Substitutions in an antibody Fv directed at a clostridial DUF370 protein

A lone phenylalanine marks the binding site on the target, a DUF370 domain-containing protein from Clostridia. It lies on a strand, in a nonpolar patch bordered by a lysine-rich helix and by loops bearing acidic residues. The binder is an antibody Fv. All structures here are computed, and each change in binding reflects how a prediction rates the variant's interface, with nothing measured.

Target: MFIHAGKNKNLRSASIVGIFDADSATVGKDTKKFLAGKQNEGKLITISDELPKAFVLCDDGKVYFTQLSVKTLTDRSENGI

Starting Fv: VH: QVQLKESGPGLVAPSQSLSITCTVSGFFLGSRSINWVRQPPGKGLEWLGMISSSGKTYYNSALKSRLSISKDNSKSQVFLKMNSLHTDDTARYYCARALFFAPEYWGQGTTLTVSS VL: DIQMTQSPASLSASVGETVTITCRASGNSHGYVAWYQQKQGKSPQLLVYYADVAADGVPSRFSGSGSGTQYSLKINSLQPEDFGSYYCQHQNSRPRTFGGGTKLEIK

Predicted structure:
Amino acid sequence: MFIHAGKNKNLRSASIVGIFDADSATVGKDTKKFLAGKQNEGKLITISDELPKAFVLCDDGKVYFTQLSVKTLTDRSENGI
Amino acid sequence: QVQLKESGPGLVAPSQSLSITCTVSGFFLGSRSINWVRQPPGKGLEWLGMISSSGKTYYNSALKSRLSISKDNSKSQVFLKMNSLHTDDTARYYCARALFFAPEYWGQGTTLTVSS
Amino acid sequence: DIQMTQSPASLSASVGETVTITCRASGNSHGYVAWYQQKQGKSPQLLVYYADVAADGVPSRFSGSGSGTQYSLKINSLQPEDFGSYYCQHQNSRPRTFGGGTKLEIK
């Protein structure tokens, strides 16, 4: 039911809307502005101060930046914690 | 509206210690990270360190042995402390709030002169 | 630590010209690069973040680009108020180093 999203943060798998690459070469400008908006609303949570590799959108509208890759998070989502 | 303001002693003798206070308003300090940056006269910007929303600190490796960053969320204040001052520490000191880890809102800066 | 090598160190240009300032990162920055303008005696102002997103209120003549280790700031149709210093910065939780700066002087 939970996916470890880095450090001591676990997310309910049922609350996850999507897992996305955070690399600027992959992310379009509209998505970057959406993320900036989330930060200004207090809904962007940085799990680690390390370079984010992925972001996770949840059904409560929060976004989590994580140092874990999309592959790692997807593998955990498919296989459990 | 987001504001940051640095205050410090202005003039300090070499070998002494420095404390600069960054007072913030217009946002909750516990939800955002604060960076410290300095600029010697006529020179470029130098990142000193940061304190995260959760209170974790990171420092420029060249200066880490002399720097300490702390904060008091209830007072909306961030503190930069620096020991063993040299004349090379003469600079304008800024605090700034980041957007995507990029300092977006900057204080006006406060000048520190280290002179005998 | 990622170091930012910024060029040129100084640049003179006329009003109406287009100029480009570059930064090379010593390692892949994944687009976490910002650009700042600093006018003499003033605090730095954020122009571009996340490689290519203009900050609020920044004129459209400023644009950022790049990926990997190569990043650029372009100023189209240079205006008299654009003179000053420009800095790039690596934006992650590693030491957040600045480029050495570019002094832009208007002829």

Numbering is sequential along each chain. Binder residues are marked VH or VL, and unmarked residues belong to the target. Each design is made from the running best, initially the starting Fv, and compared with it.

Design 1. VH F101S and VL Y50K are introduced together. VH Phe101, in CDR-H3, rests on Pro52, while VL Tyr50, in CDR-L2, lies against Ser24 and Lys32 and hydrogen-bonds to them and to the backbone of Ala22. Predicted binding is greatly reduced, and the variant cannot be placed reliably on the target. Serine gives up a nonpolar surface and lysine brings positive charge near Lys32, so either could be responsible.

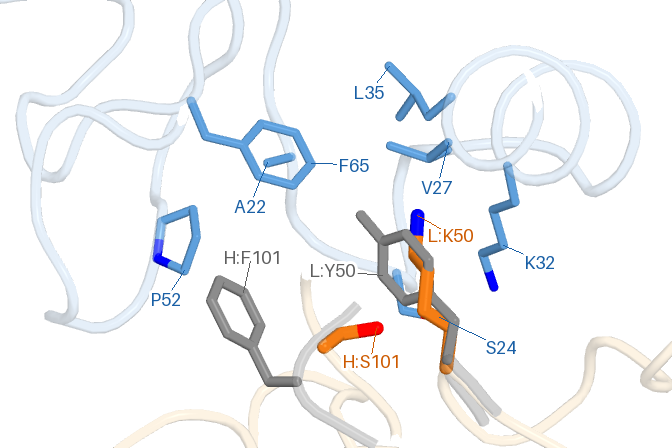
VL Y50K and VH F101S laid onto the earlier pose near Ser24, Lys32 and Pro52, with old side chains gray, new ones orange and target residues blue. Only one of the repeated predictions is pictured each time, with dashes for its possible hydrogen bonds; the discussion ignores those that don't recur across predictions.

Design 2. VL G31I adds a branched side chain in CDR-L1, where glycine only grazes Ser24. The calculation disfavors it and yields no dependable complex. This position may need glycine's small size or backbone freedom to approach the target loop.

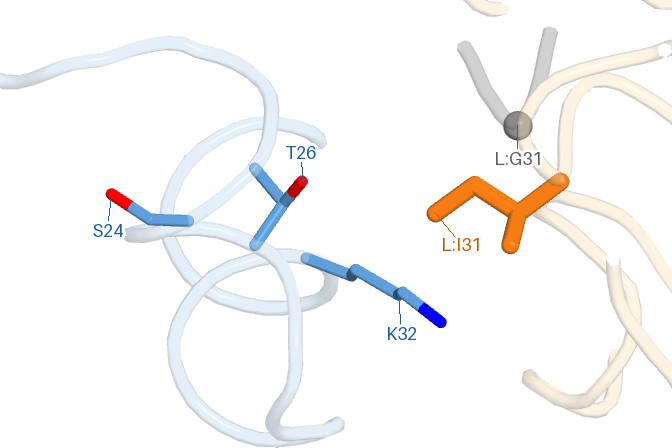
VL G31I with target Ser24, Thr26 and Lys32.

Design 3. VL N92E and VL S93D alter adjacent positions in CDR-L3. VL Asn92 leans on Leu51, and VL Ser93 has no consistent partner. The pair is predicted to be very harmful, leaving the binding mode uncertain. The added carboxylates may be repelled by Asp49 and Glu50, although their separate effects are unknown.

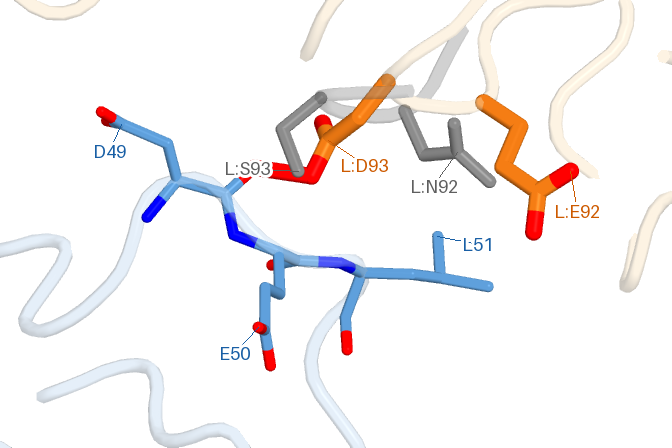
VL N92E and VL S93D with target Asp49, Glu50 and Leu51.

Design 4. VH F100H replaces the CDR-H3 ring that nestles among Leu35, Ala36, Leu44 and Phe65, at a position whose backbone hydrogen-bonds to Gln39. This variant is expected to be a much weaker binder, and no trustworthy arrangement emerges. Histidine is also aromatic, but its polar nitrogens are probably ill suited to such a greasy patch.

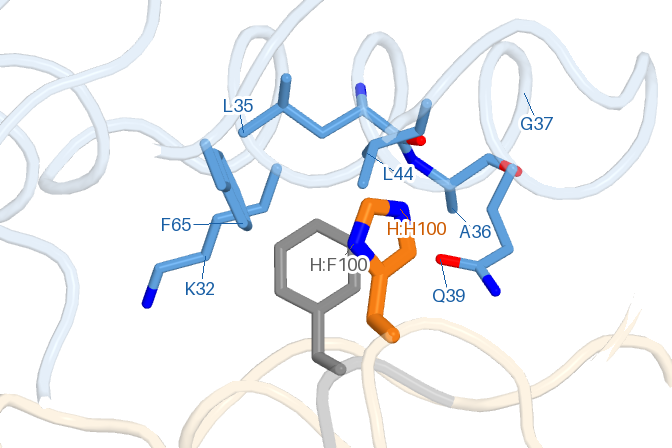
VH F100H with target Leu35, Ala36, Gln39, Leu44 and Phe65.

Design 5. VH S52N enlarges a CDR-H2 serine that is in marginal contact with Asp49. Predicted binding is reduced, and the complex is no longer well defined. The amide may fit less easily beside Asp49, but so light a contact offers little explanation.

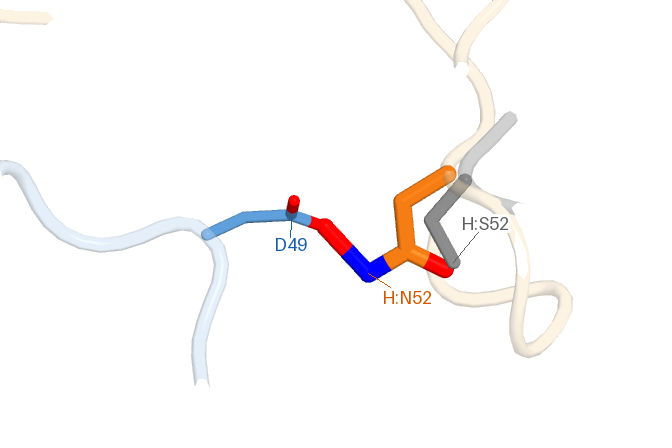
VH S52N with target Asp49.

Design 6. VH R32Y exchanges the CDR-H1 arginine that lies along Gln39 and hydrogen-bonds to it. The substitution is predicted to be harmful, with no settled placement of the Fv. A rigid tyrosine presumably cannot reproduce the reach and hydrogen bonding of arginine.

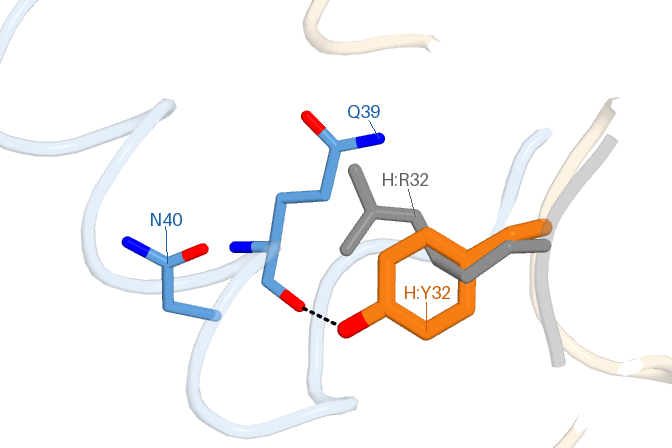
VH R32Y with target Gln39 and Asn40.

Design 7. VH F100D is combined with VL Y32M. VH Phe100 occupies the patch around Leu35 and Phe65, and VL Tyr32, in CDR-L1, covers Leu51 and Pro52. The calculation strongly disfavors the combination and leaves the docking unresolved. Burying an aspartate among nonpolar residues is likely to be costly, and loss of the tyrosine ring may also contribute.

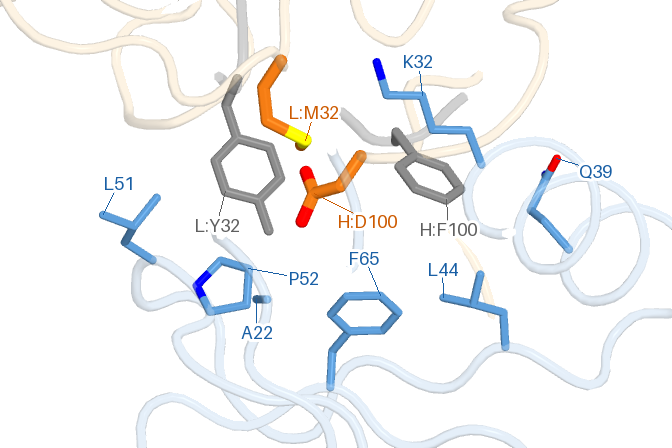
VH F100D and VL Y32M with target Leu44, Leu51, Pro52 and Phe65.

Design 8. VL Y50Q and VL N92A change the tyrosine that contacts Ala22, Ser24 and Lys32 and the asparagine that meets Leu51. Predicted binding is greatly improved, and this design becomes the running best. VL Gln50 keeps the contact and backbone hydrogen bond with Lys32, while VL Ala92 only brushes Leu51. VL His30 trades its hydrogen bonds to Asp23 and Ser24 for a backbone pairing with Ala25. VL Tyr32 leaves Pro52, but VH Phe100 gains contact with Gln39 and VH Phe101 with Leu51. Smaller side chains may let the loops settle more comfortably, though neither substitution can be credited alone.

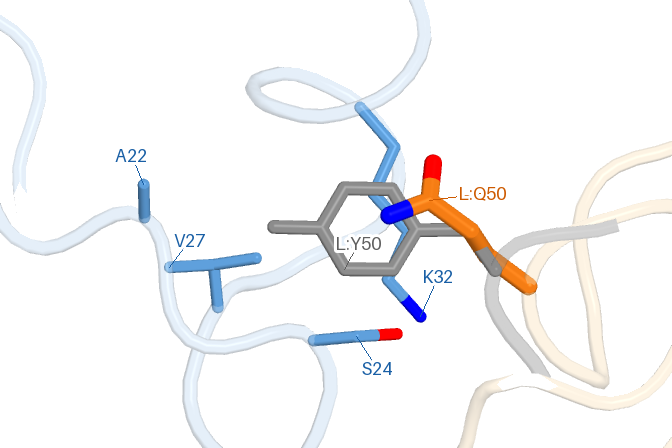
VL Y50Q with target Ala22, Ser24, Val27 and Lys32.

Design 9. VL Y32M is now paired with VL Q50R. In the running best, VL Tyr32 touches Ser24 and Leu51, and VL Gln50 sits against Lys32. A far weaker binder is expected, and its position on the target is indeterminate. As in design 1, a positive charge near Lys32 is a plausible cause, but VL Y32M also appears in the disfavored design 7 and could matter as much.

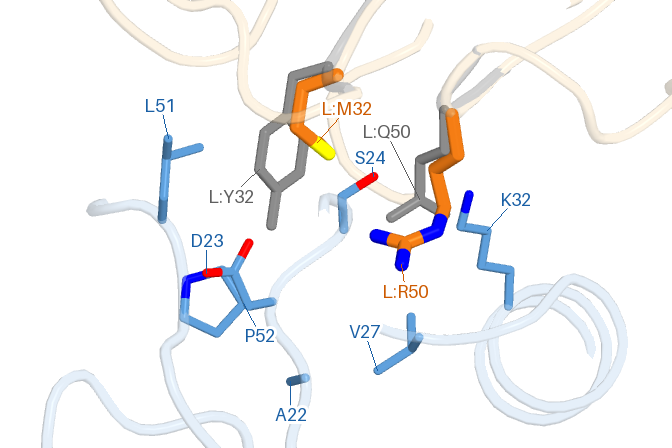
VL Q50R and VL Y32M laid onto the earlier pose, with target Ser24, Lys32, Leu51 and Pro52.

Design 10. VH A98E places an acid in CDR-H3, where alanine makes only glancing contact with Gln39. Predicted binding falls sharply. The glutamate engages Gln39 no more closely, while VH Arg32 loses its hydrogen bond to that residue, VH Phe100 loses its side-chain contact there, and VL His30 no longer pairs with Ala25. The effect seems indirect, perhaps through disturbance of the loop or of VH Arg32.

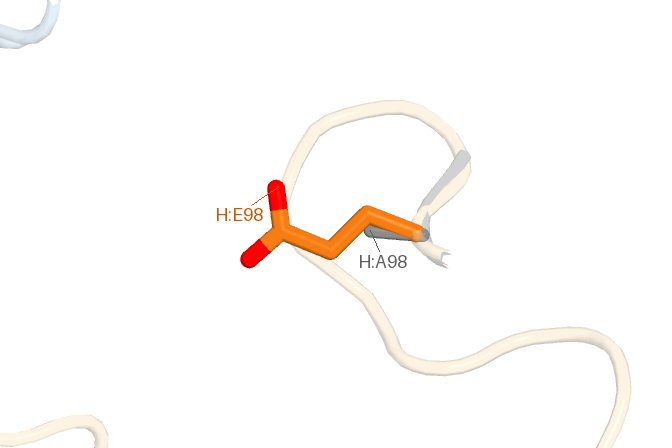
VH A98E, with no target residue close enough to be drawn.

Design 11. VH R32A and VL V53P replace the arginine bonded to Gln39 and the CDR-L2 valine that lies across Lys29, Lys32 and Lys33. Together they are strongly disfavored by the calculation. VH Ala32 scarcely reaches Gln39, and VL Pro53 retains just a faint contact with Lys32. VH Phe100 loosens from Ala36 and Gln39, and the VL His30 pairing with Ala25 disappears. New contacts, including a hydrogen bond from VH Arg97 to Asn40, apparently do not make up for a weaker hold at both ends of the helix.

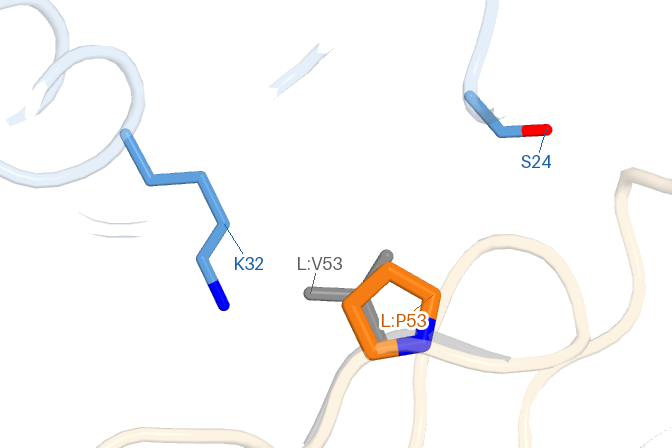
VL V53P with target Ser24 and Lys32, the old binder laid onto the new pose.

Design 12. VH F100L puts an aliphatic side chain in place of the ring that contacts Leu35, Ala36, Gln39, Leu44 and Phe65. The substitution is predicted to be helpful, and the design becomes the running best. Leucine no longer reaches Leu44 but keeps the other contacts and the backbone hydrogen bond to Gln39. VH Phe101 now meets Phe65, and VL Tyr32 hydrogen-bonds to the backbone of Ser24. A more compact but still nonpolar residue probably allows its neighbors to draw closer.

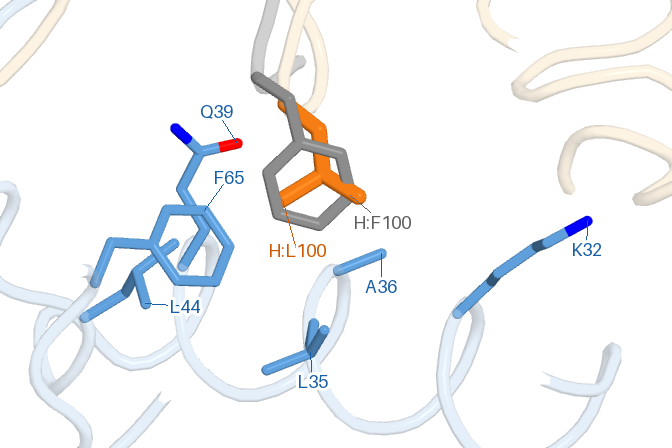
VH F100L with target Leu35, Ala36, Gln39, Leu44 and Phe65.

Design 13. VH S53A and VH L99F alter a CDR-H2 serine at the fringe of Thr46 and a CDR-H3 leucine resting on Ala36. Predicted binding is much reduced, and no credible complex results. Phenylalanine may be too bulky against the helix, although a cost from the lost serine hydroxyl cannot be excluded.

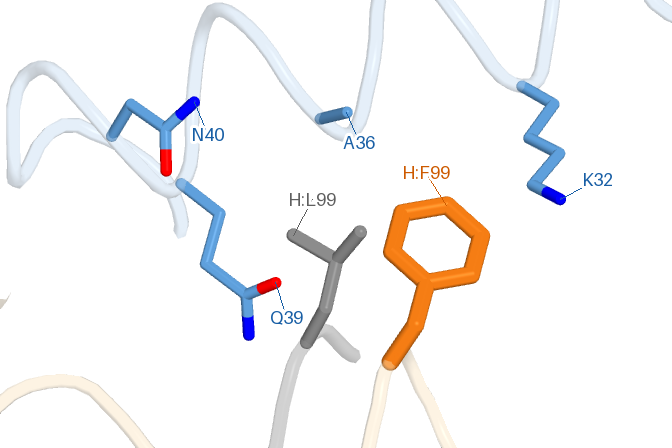
VH L99F with target Lys32, Ala36, Gln39 and Asn40.

Design 14. VH L100Y installs a phenolic ring where leucine contacts Leu35, Ala36, Gln39 and Phe65. The change is predicted to be very harmful. Tyrosine retains Leu35, Phe65 and the backbone bond to Gln39, but its side chain loses Ala36 and Gln39. The hydrogen bonds from VL His30, VL Gly31 and VL Tyr32 to Ser24 and Ala25 also vanish. Since phenylalanine is accommodated here, the extra length and polarity of the hydroxyl are the likely problem.

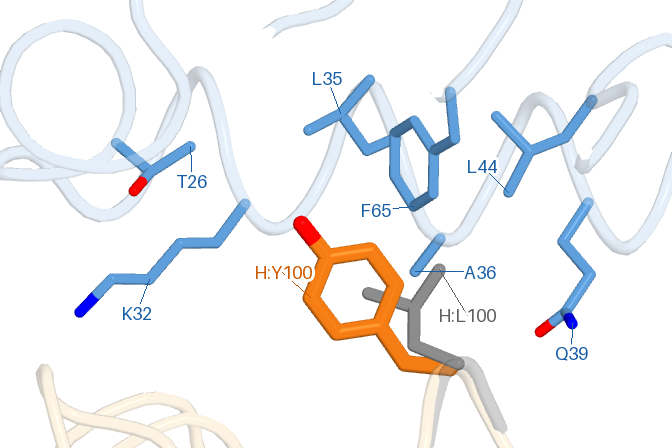
VH L100Y with target Leu35, Ala36, Gln39, Leu44 and Phe65.

Design 15. VH L100P and VL G31P replace the leucine in the nonpolar patch and the glycine, which bond through their backbones to Gln39 and Ser24, respectively. The variant is expected to bind far more weakly. The Fv shifts, leaving VH Pro100 against Gln39 alone and VL Pro31 against Thr26. VH Arg32 moves from Gln39 to the backbone of Asn40, and VH Ser52 loses a hydrogen bond to Asp49. Proline restricts the backbone and lacks an amide hydrogen, which could be damaging at either position.

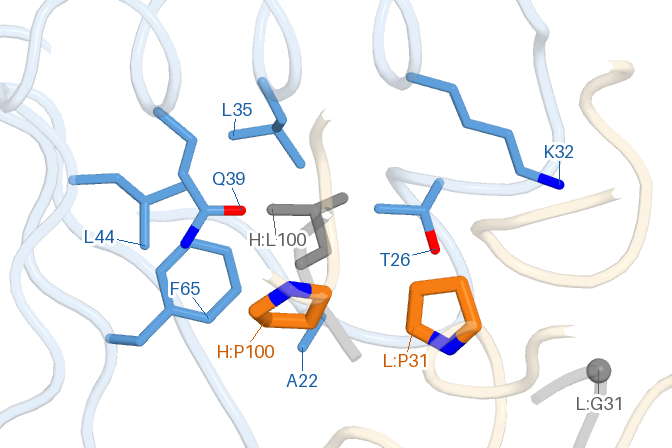
VH L100P and VL G31P with target Thr26, Leu35, Gln39 and Phe65.

The best design overall is design 12, which carries VL Y50Q, VL N92A and VH F100L. Its modelled interface is well defined, and its predicted binding is greatly improved over that of the starting Fv.

Final Fv: VH: QVQLKESGPGLVAPSQSLSITCTVSGFFLGSRSINWVRQPPGKGLEWLGMISSSGKTYYNSALKSRLSISKDNSKSQVFLKMNSLHTDDTARYYCARALLFAPEYWGQGTTLTVSS VL: DIQMTQSPASLSASVGETVTITCRASGNSHGYVAWYQQKQGKSPQLLVYQADVAADGVPSRFSGSGSGTQYSLKINSLQPEDFGSYYCQHQASRPRTFGGGTKLEIK

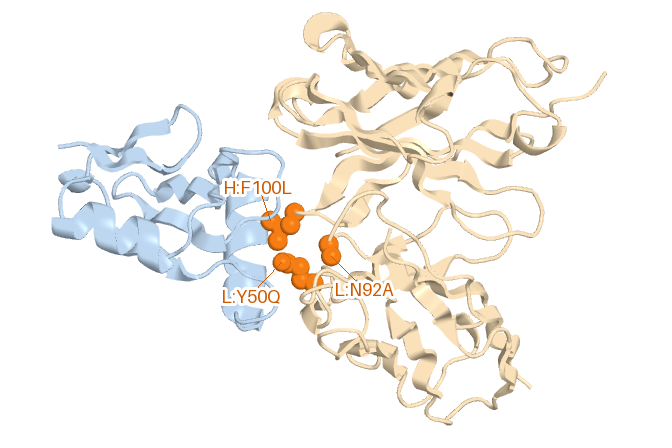
The final complex, with the target pale blue, the binder pale orange and side chains that differ from the start as orange spheres.

The predictions favor a compact, nonpolar side chain at VH 100, facing Leu35, Ala36 and Phe65, with its backbone bonded to Gln39. Leucine does best among those tried, ahead of phenylalanine. VH Leu99 covers Ala36, and VH Phe101 spans Leu51, Pro52 and Phe65. Around this core, VH Arg32 hydrogen-bonds to Gln39 and Asn40, VH Ser52 and VH Tyr58 to Asp49, and VL Arg94 forms a salt bridge with Glu50.

At the lysine-rich helix, the favored model has a neutral VL Gln50, an acidic VL Asp52 paired with Lys32, and a nonpolar VL Val53. The glutamine is supported only jointly with a small residue at VL 92. VL His30, VL Gly31 and VL Tyr32 hold Ser24 and Ala25 through hydrogen bonds involving the backbone.

The calculations argue against polar rings at VH 100, isoleucine at VL 31, asparagine at VH 52, tyrosine at VH 32 and glutamate at VH 98. With less certainty, because these occur only in pairs, they also disfavor aspartate at VH 100, positive charge at VL 50, acids at VL 92 and VL 93, and prolines in the contacting loops.